Side-chain replacements in an antibody Fv against barstar

The target is barstar, the barnase inhibitor, from Cyanophyceae: MNNILATLQGDREPGIYTITGDLALDELIAACEERHFKLFVIEGDRIASKSDFLRESSQVMNFPDYFGANWDGFEECLTDLEWLPANGYVVLYLHPEHFATAQPDDWAVLISILRSAVEQWKDTESPLFVFLQPHPSSSIEFEKL

The starting antibody Fv is: VH: QVQLQHSGGGLEQPGGSLRISCAASGFTVSDYPMSWVRQAPGKGLQWVSTIRGKKDITHYADSVRGRFTVSRDTSKNMVYLQMNSLRVEDTALYYCVKQEGDFFFWGQGTLVTVSS VL: DIQMTQSPATLSVSPGETVTLSCRASQSVTIYLAWYRHKAGQAPMILVSGGSVLYSGAPARFSGSGYGTEFTLTITSLQSEDFAVYYCLQNMGNQLTFGQGTKVEVK

In silico complex, binder last:
Amino acid sequence: MNNILATLQGDREPGIYTITGDLALDELIAACEERHFKLFVIEGDRIASKSDFLRESSQVMNFPDYFGANWDGFEECLTDLEWLPANGYVVLYLHPEHFATAQPDDWAVLISILRSAVEQWKDTESPLFVFLQPHPSSSIEFEKL
Amino acid sequence: QVQLQHSGGGLEQPGGSLRISCAASGFTVSDYPMSWVRQAPGKGLQWVSTIRGKKDITHYADSVRGRFTVSRDTSKNMVYLQMNSLRVEDTALYYCVKQEGDFFFWGQGTLVTVSS
Amino acid sequence: DIQMTQSPATLSVSPGETVTLSCRASQSVTIYLAWYRHKAGQAPMILVSGGSVLYSGAPARFSGSGYGTEFTLTITSLQSEDFAVYYCLQNMGNQLTFGQGTKVEVK
Repeated sequence: MNNILATLQGDREPGIYTITGDLALDELIAACEERHFKLFVIEGDRIASKSDFLRESSQVMNFPDYFGANWDGFEECLTDLEWLPANGYVVLYLHPEHFATAQPDDWAVLISILRSAVEQWKDTESPLFVFLQPHPSSSIEFEKL
Repeated sequence: QVQLQHSGGGLEQPGGSLRISCAASGFTVSDYPMSWVRQAPGKGLQWVSTIRGKKDITHYADSVRGRFTVSRDTSKNMVYLQMNSLRVEDTALYYCVKQEGDFFFWGQGTLVTVSS
Repeated sequence: DIQMTQSPATLSVSPGETVTLSCRASQSVTIYLAWYRHKAGQAPMILVSGGSVLYSGAPARFSGSGYGTEFTLTITSLQSEDFAVYYCLQNMGNQLTFGQGTKVEVK
């Protein structure tokens, strides 16, 4: 948990990270509120496909009704977020291994979009951080916190 | 200081129309999500609609979709709810609500009565 | 639509007691749950957001907890102004839903 808070404070660049320790969600919520960051919690237990992910993420991120429910639409909305202005954005994706295992090609597309979105937000005053919390036995690997 | 001043409530017949308004001070209405929430007599709170973003993206509860239209005018710092095809079940105290971060701030409300 | 169910419907208690109010969602709302206090003749007042984050203007005797489908609001050392109706609100997605309310009244 302390590594996540330190990352939000600027000890690490915005990016995609894997959480390997215990998550104190109430501390993360409070830290985001204090910084005027918007926290998106994606519950991966219900996500095993591209269509599941697009449905859940559009709900969590309040995507407009014109959202076409495809990867291009997802990237456009994720890099826009004008309806949710904030000093920064945090995606907490719990149990991502269900999607990654079930549809590995679509998972790779999602990761490519998330990396691109992180880079695009670096050109602004509002960073994007992505924290993945897989099961410890998962093969999902990003920089560990 | 944030203030939300309501107006436009009143009595209307079923099938009629009414527009209620919310004048904001202390913030700009286009910078924050703005919502309408209502409370029928003796009932709990019910969300009605939200308007957010620079493009005025709107959302509605199923019970009002197609009959109600939320809008805002930044030059007057006003939020509006146009209520058409009114029904008796639309009778309620209507609140204008500002969202700041994850917190909602409420005005005092305006009463709309629909009866034959 | 996500349904929010509060319990109990009414709670009769004395000042100074500690009380816990419950809110259940028909499906997971993760952290997207807020608590409000509504006193007759006044606008609702925000107490807790994100299931657990106390609003800086809310009294410290309030605390919230929960995740997913089960949430609680605890009031320690209940004060006279706390006799009111309390609502939970889910704000996940573009549809918002209130619970039906819990009335806290003096015994």

All structures and effects on binding are computational predictions, and none has been measured by experiment.

What happens with VH p.Lys55Trp (numbering each chain sequentially), which replaces a CDR-H2 lysine that grazes the target's Tyr66 and Glu82? The mutant ranks worse, so the starting design remains the parent. No reliable binding pose emerges. A bulky, uncharged ring may suit this acidic neighborhood less than a flexible lysine does.

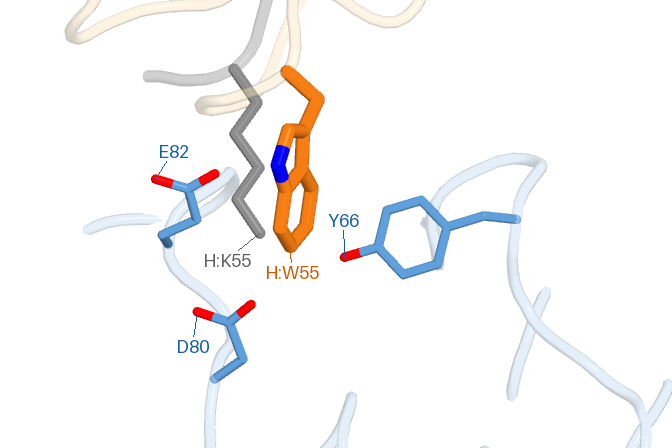
VH p.Lys55Trp is shown near target Tyr66, Asp80 and Glu82, with the old side chain gray, the new one orange and target residues blue. Here and below, any dashes link polar atoms that lie close in one sampled model; the discussion ignores those that don't recur across predictions.

In CDR-H3, VH Asp102 forms a salt bridge with target Lys38 and lies near the like charge of Glu33. How does p.Asp102Asn fare? It is predicted to be highly advantageous, and this mutant becomes the parent. Asparagine hydrogen-bonds to Glu33, while VH Arg52 gains contact with target Asn62. Turning a repulsion into a hydrogen bond apparently outweighs losing the salt bridge.

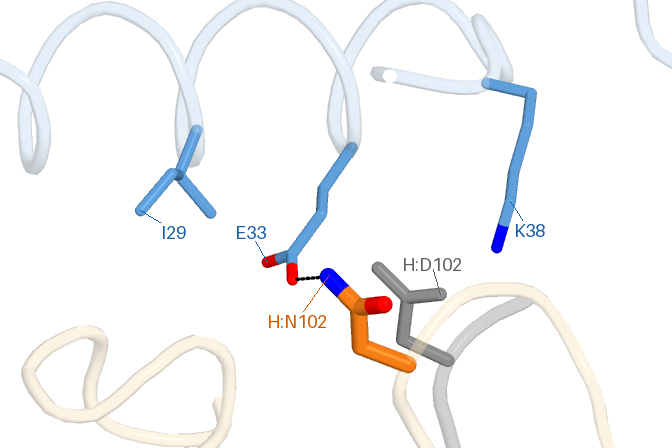
VH p.Asp102Asn is shown with target Ile29, Glu33 and Lys38.

VL Tyr32, in CDR-L1, hydrogen-bonds to the target backbone at Leu39 and Val41 and rests against Val60. What does p.Tyr32Val do? The predicted effect is strongly negative, and the Fv cannot be placed with confidence. Valine is probably too short to reach that strand, and its side chain cannot form hydrogen bonds.

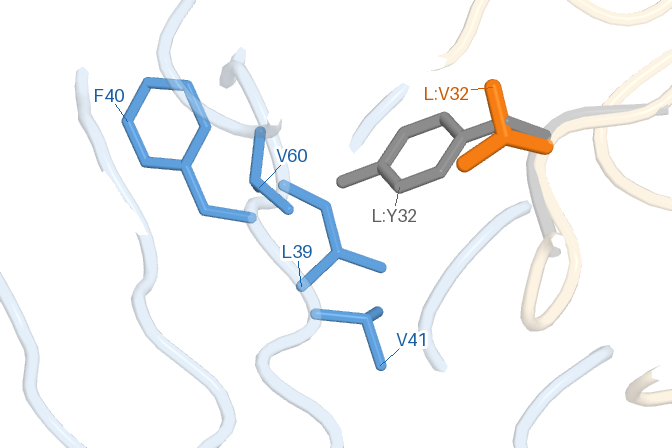
VL p.Tyr32Val is overlaid on the parent's pose beside target Leu39, Phe40, Val41 and Val60.

Does VH p.Lys54Arg matter, given that this CDR-H2 lysine hydrogen-bonds through its backbone to target Glu82? The mutant ranks about level with the parent and is not kept. Arginine retains that bond, packs against Glu82 and adds a salt bridge to target Asp80. The cost of desolvating and ordering these charged groups may cancel the benefit.

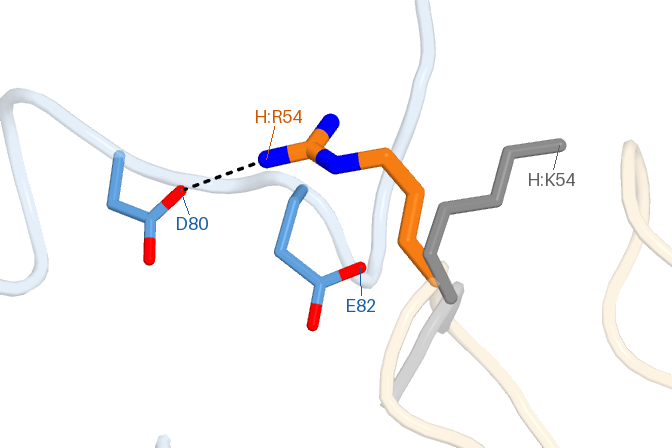
VH p.Lys54Arg appears beside target Asp80 and Glu82.

VL Ile31, in CDR-L1, nestles among target Leu25, Ile29, Leu39 and Val41. What follows from substituting its isomer, p.Ile31Leu? The replacement is computed to be very unfavorable, leaving no dependable model of the complex. Both residues are hydrophobic, so this patch between helix and strand seems to select for isoleucine's shape, with its branch close to the backbone.

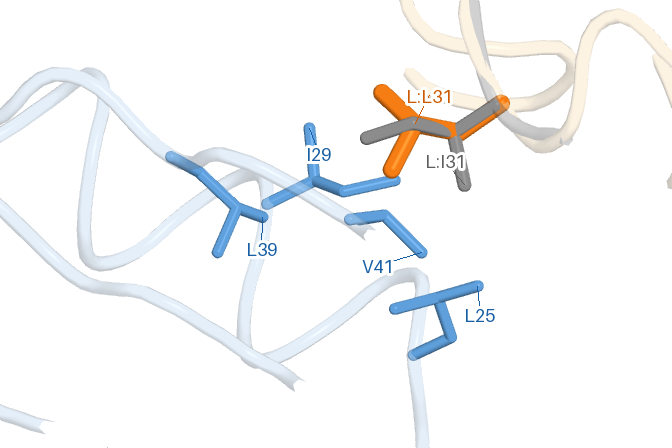
VL p.Ile31Leu is drawn among target Leu25, Ile29, Leu39 and Val41.

What of VL p.Asn94Ile in CDR-L3, where asparagine lies against target Asn62 and hydrogen-bonds to both it and the backbone of Phe63? The mutant ranks far worse, and its pose is uncertain. Isoleucine's side chain can make neither bond, which likely leaves polar groups on this target loop without partners.

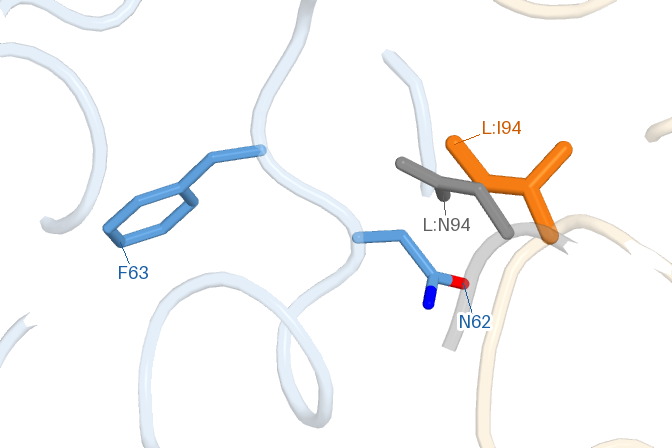
VL p.Asn94Ile is shown with target Asn62 and Phe63.

In the parent, the framework residue VL Ser49 hydrogen-bonds to target Glu33. How does p.Ser49Asn compare? It is predicted to be damaging. Asparagine still bonds to Glu33, but VH Asn102 loses its own bond to that glutamate, and VH Arg52 loses its packing against target Asn62. The longer side chain may disturb an arrangement in which both chains share one carboxylate.

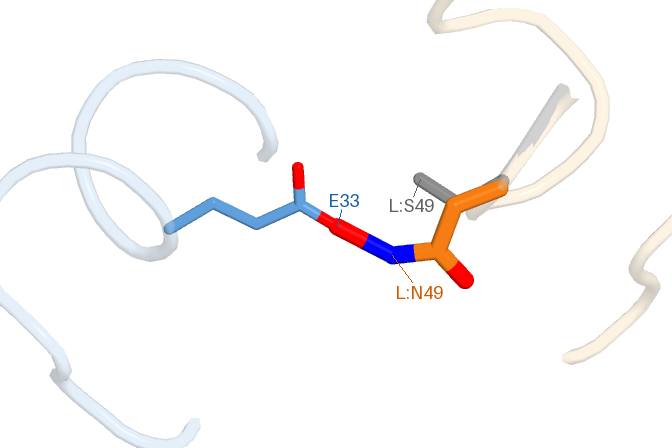
VL p.Ser49Asn appears beside target Glu33.

VH Gly53, in CDR-H2, only brushes target Glu82 and Trp83. What comes of giving it a side chain with p.Gly53Asp? The predicted effect is large and negative, with no convincing pose. Aspartate may be repelled by the nearby acids, or the loop may need glycine's small size and backbone freedom.

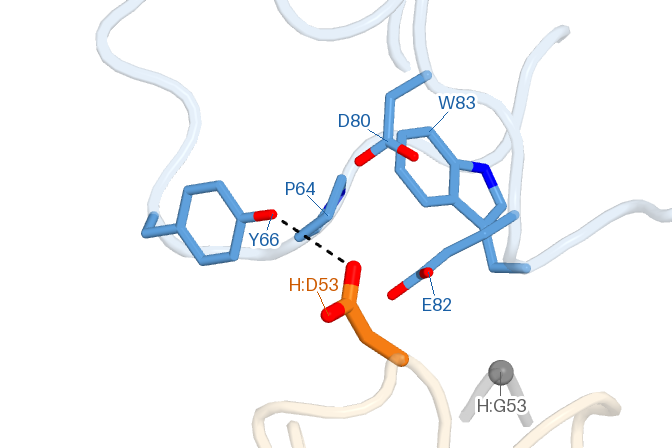
VH p.Gly53Asp is drawn with target Pro64, Tyr66, Asp80, Glu82 and Trp83.

VH Pro33 in CDR-H1 lightly touches target Trp83, as VL Ser28 in CDR-L1 does target Arg46. Where does VH p.Pro33Asp + VL p.Ser28Tyr rank? It ranks far worse than the parent. The aspartate only skims Trp83, and the tyrosine packs against target Glu43 and Arg46, but VL Thr30 loses its packing with target Val41, and VL Ile31 with Leu39. New peripheral contacts may come at the expense of central ones, although neither replacement can be blamed alone.

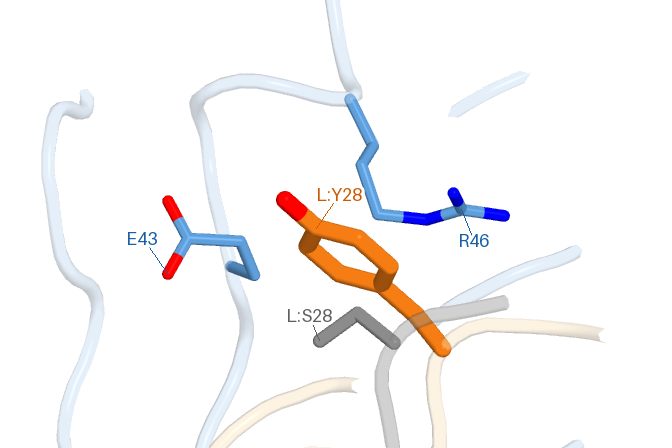
VL p.Ser28Tyr is shown with target Glu43 and Arg46.

Consider VL Tyr32 again, with its bonds to the target's Leu39 and Val41 backbone and its contact with Val60. How does a long hydrogen-bond donor, p.Tyr32Arg, perform? It is predicted to be severely damaging, and no trustworthy pose results. Length and donor groups seem insufficient without the ring, and a positive charge may sit poorly near target Lys38.

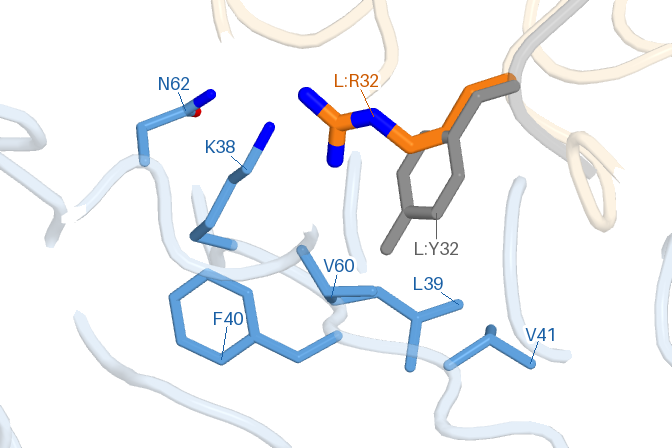
VL p.Tyr32Arg is overlaid on the parent's pose near target Lys38, Leu39, Val41 and Val60.

VH Arg52 in CDR-H2 leans on target Asn62 and Trp83, while VH Gly101 in CDR-H3 has no consistent target contact. What does VH p.Arg52Leu + p.Gly101Asn bring? The pair is computed to be favorable, and both replacements pass into the parent. Leucine keeps only the Trp83 contact, and asparagine comes just within reach of target Cys32, Glu33, Phe37 and Lys38. A nonpolar partner may suit the tryptophan and asparagine may fill a gap, but their contributions cannot be separated.

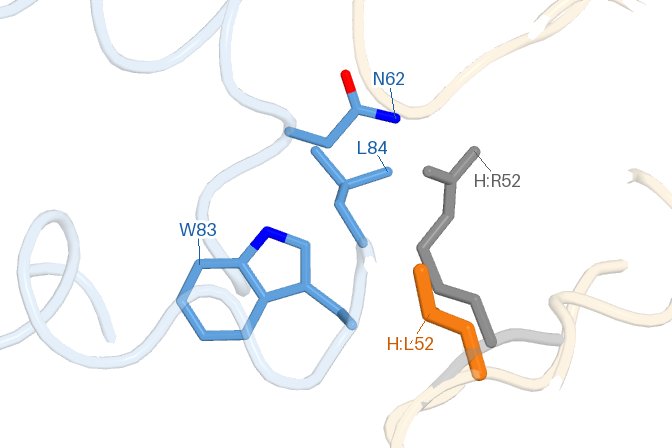
VH p.Arg52Leu appears with target Asn62, Trp83 and Leu84.

What if VH Pro33, with its glancing contact to target Trp83, becomes aromatic through p.Pro33Phe? The mutant ranks much worse. Phenylalanine packs against target Asn62, Trp83 and Leu84, so the contacts do not explain the result. Both mutants lacking this proline fare poorly, suggesting that it may help shape CDR-H1.

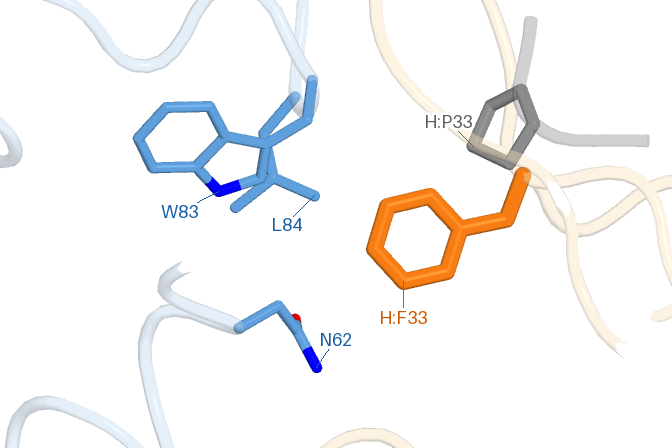
VH p.Pro33Phe is drawn beside target Asn62, Trp83 and Leu84.

VL Gln95, in CDR-L3, makes no stable contact with barstar. Does adding a charge with p.Gln95Lys change anything? The replacement is predicted to be tolerated, with no clear gain, and the parent stays. Lysine also finds no lasting target partner, which probably explains the indifference.

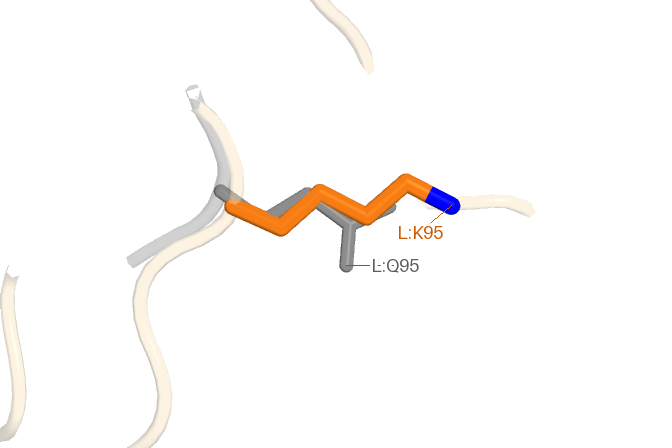
VL p.Gln95Lys is shown with no target residue near enough to draw.

VL p.Tyr32Phe removes only the hydroxyl from the tyrosine that bonds to target Leu39 and Val41 and rests on Val60. What is the consequence? The predicted effect is negative, though less drastic than with valine or arginine. Phenylalanine merely grazes target Lys38, Leu39 and Val41, without the backbone bonds or Val60 packing. The ring seems to provide part of the fit, and the hydroxyl to anchor it.

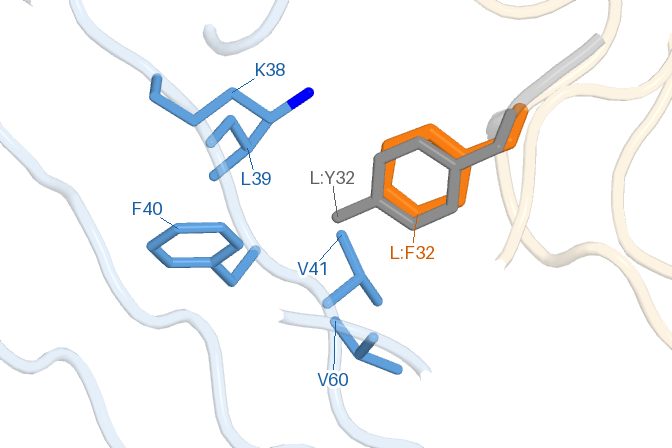
VL p.Tyr32Phe appears among target Lys38, Leu39, Phe40, Val41 and Val60.

How does VL p.Asn91His fare, at a CDR-L3 position with no persistent target contact? It is predicted to be advantageous and is kept. Histidine makes no steady contact either, so any explanation is indirect; it may support the loop or the packing between VH and VL.

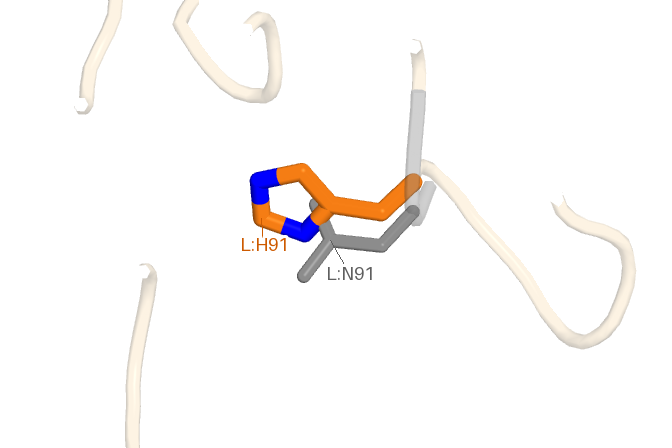
VL p.Asn91His is shown with no target residue in drawing range.

The best design combines VH p.Arg52Leu + p.Gly101Asn + p.Asp102Asn with VL p.Asn91His, has a confidently modeled interface and ranks far better than the start: VH: QVQLQHSGGGLEQPGGSLRISCAASGFTVSDYPMSWVRQAPGKGLQWVSTILGKKDITHYADSVRGRFTVSRDTSKNMVYLQMNSLRVEDTALYYCVKQENNFFFWGQGTLVTVSS VL: DIQMTQSPATLSVSPGETVTLSCRASQSVTIYLAWYRHKAGQAPMILVSGGSVLYSGAPARFSGSGYGTEFTLTITSLQSEDFAVYYCLQHMGNQLTFGQGTKVEVK

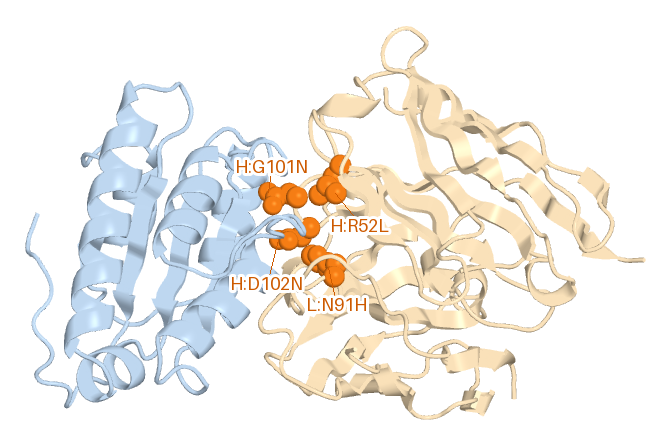
The final complex shows barstar in pale blue and the Fv in pale orange, with side chains that differ from the start as orange spheres.

What, then, does this barstar want from a binder? On VL, the predictions favor isoleucine at 31 for the target's hydrophobic patch, tyrosine at 32 for the strand backbone at Leu39 and Val41, and asparagine at 94 for the loop at Asn62 and Phe63. Around target Glu33 they favor neutral hydrogen-bond donors of fitting size, VH Asn102 and VL Ser49. VH Leu52, against target Trp83, is favored jointly with VH Asn101, which bonds to the target's Phe37 backbone in the final model. VL His91 appears to help indirectly.

The predictions argue against acidic side chains facing target Glu33 or Glu82, against tryptophan at VH 55, and for keeping the compact VH Pro33 and Gly53. They also discourage adding contacts for their own sake, since a larger side chain can touch more of barstar and still rank no better, or much worse.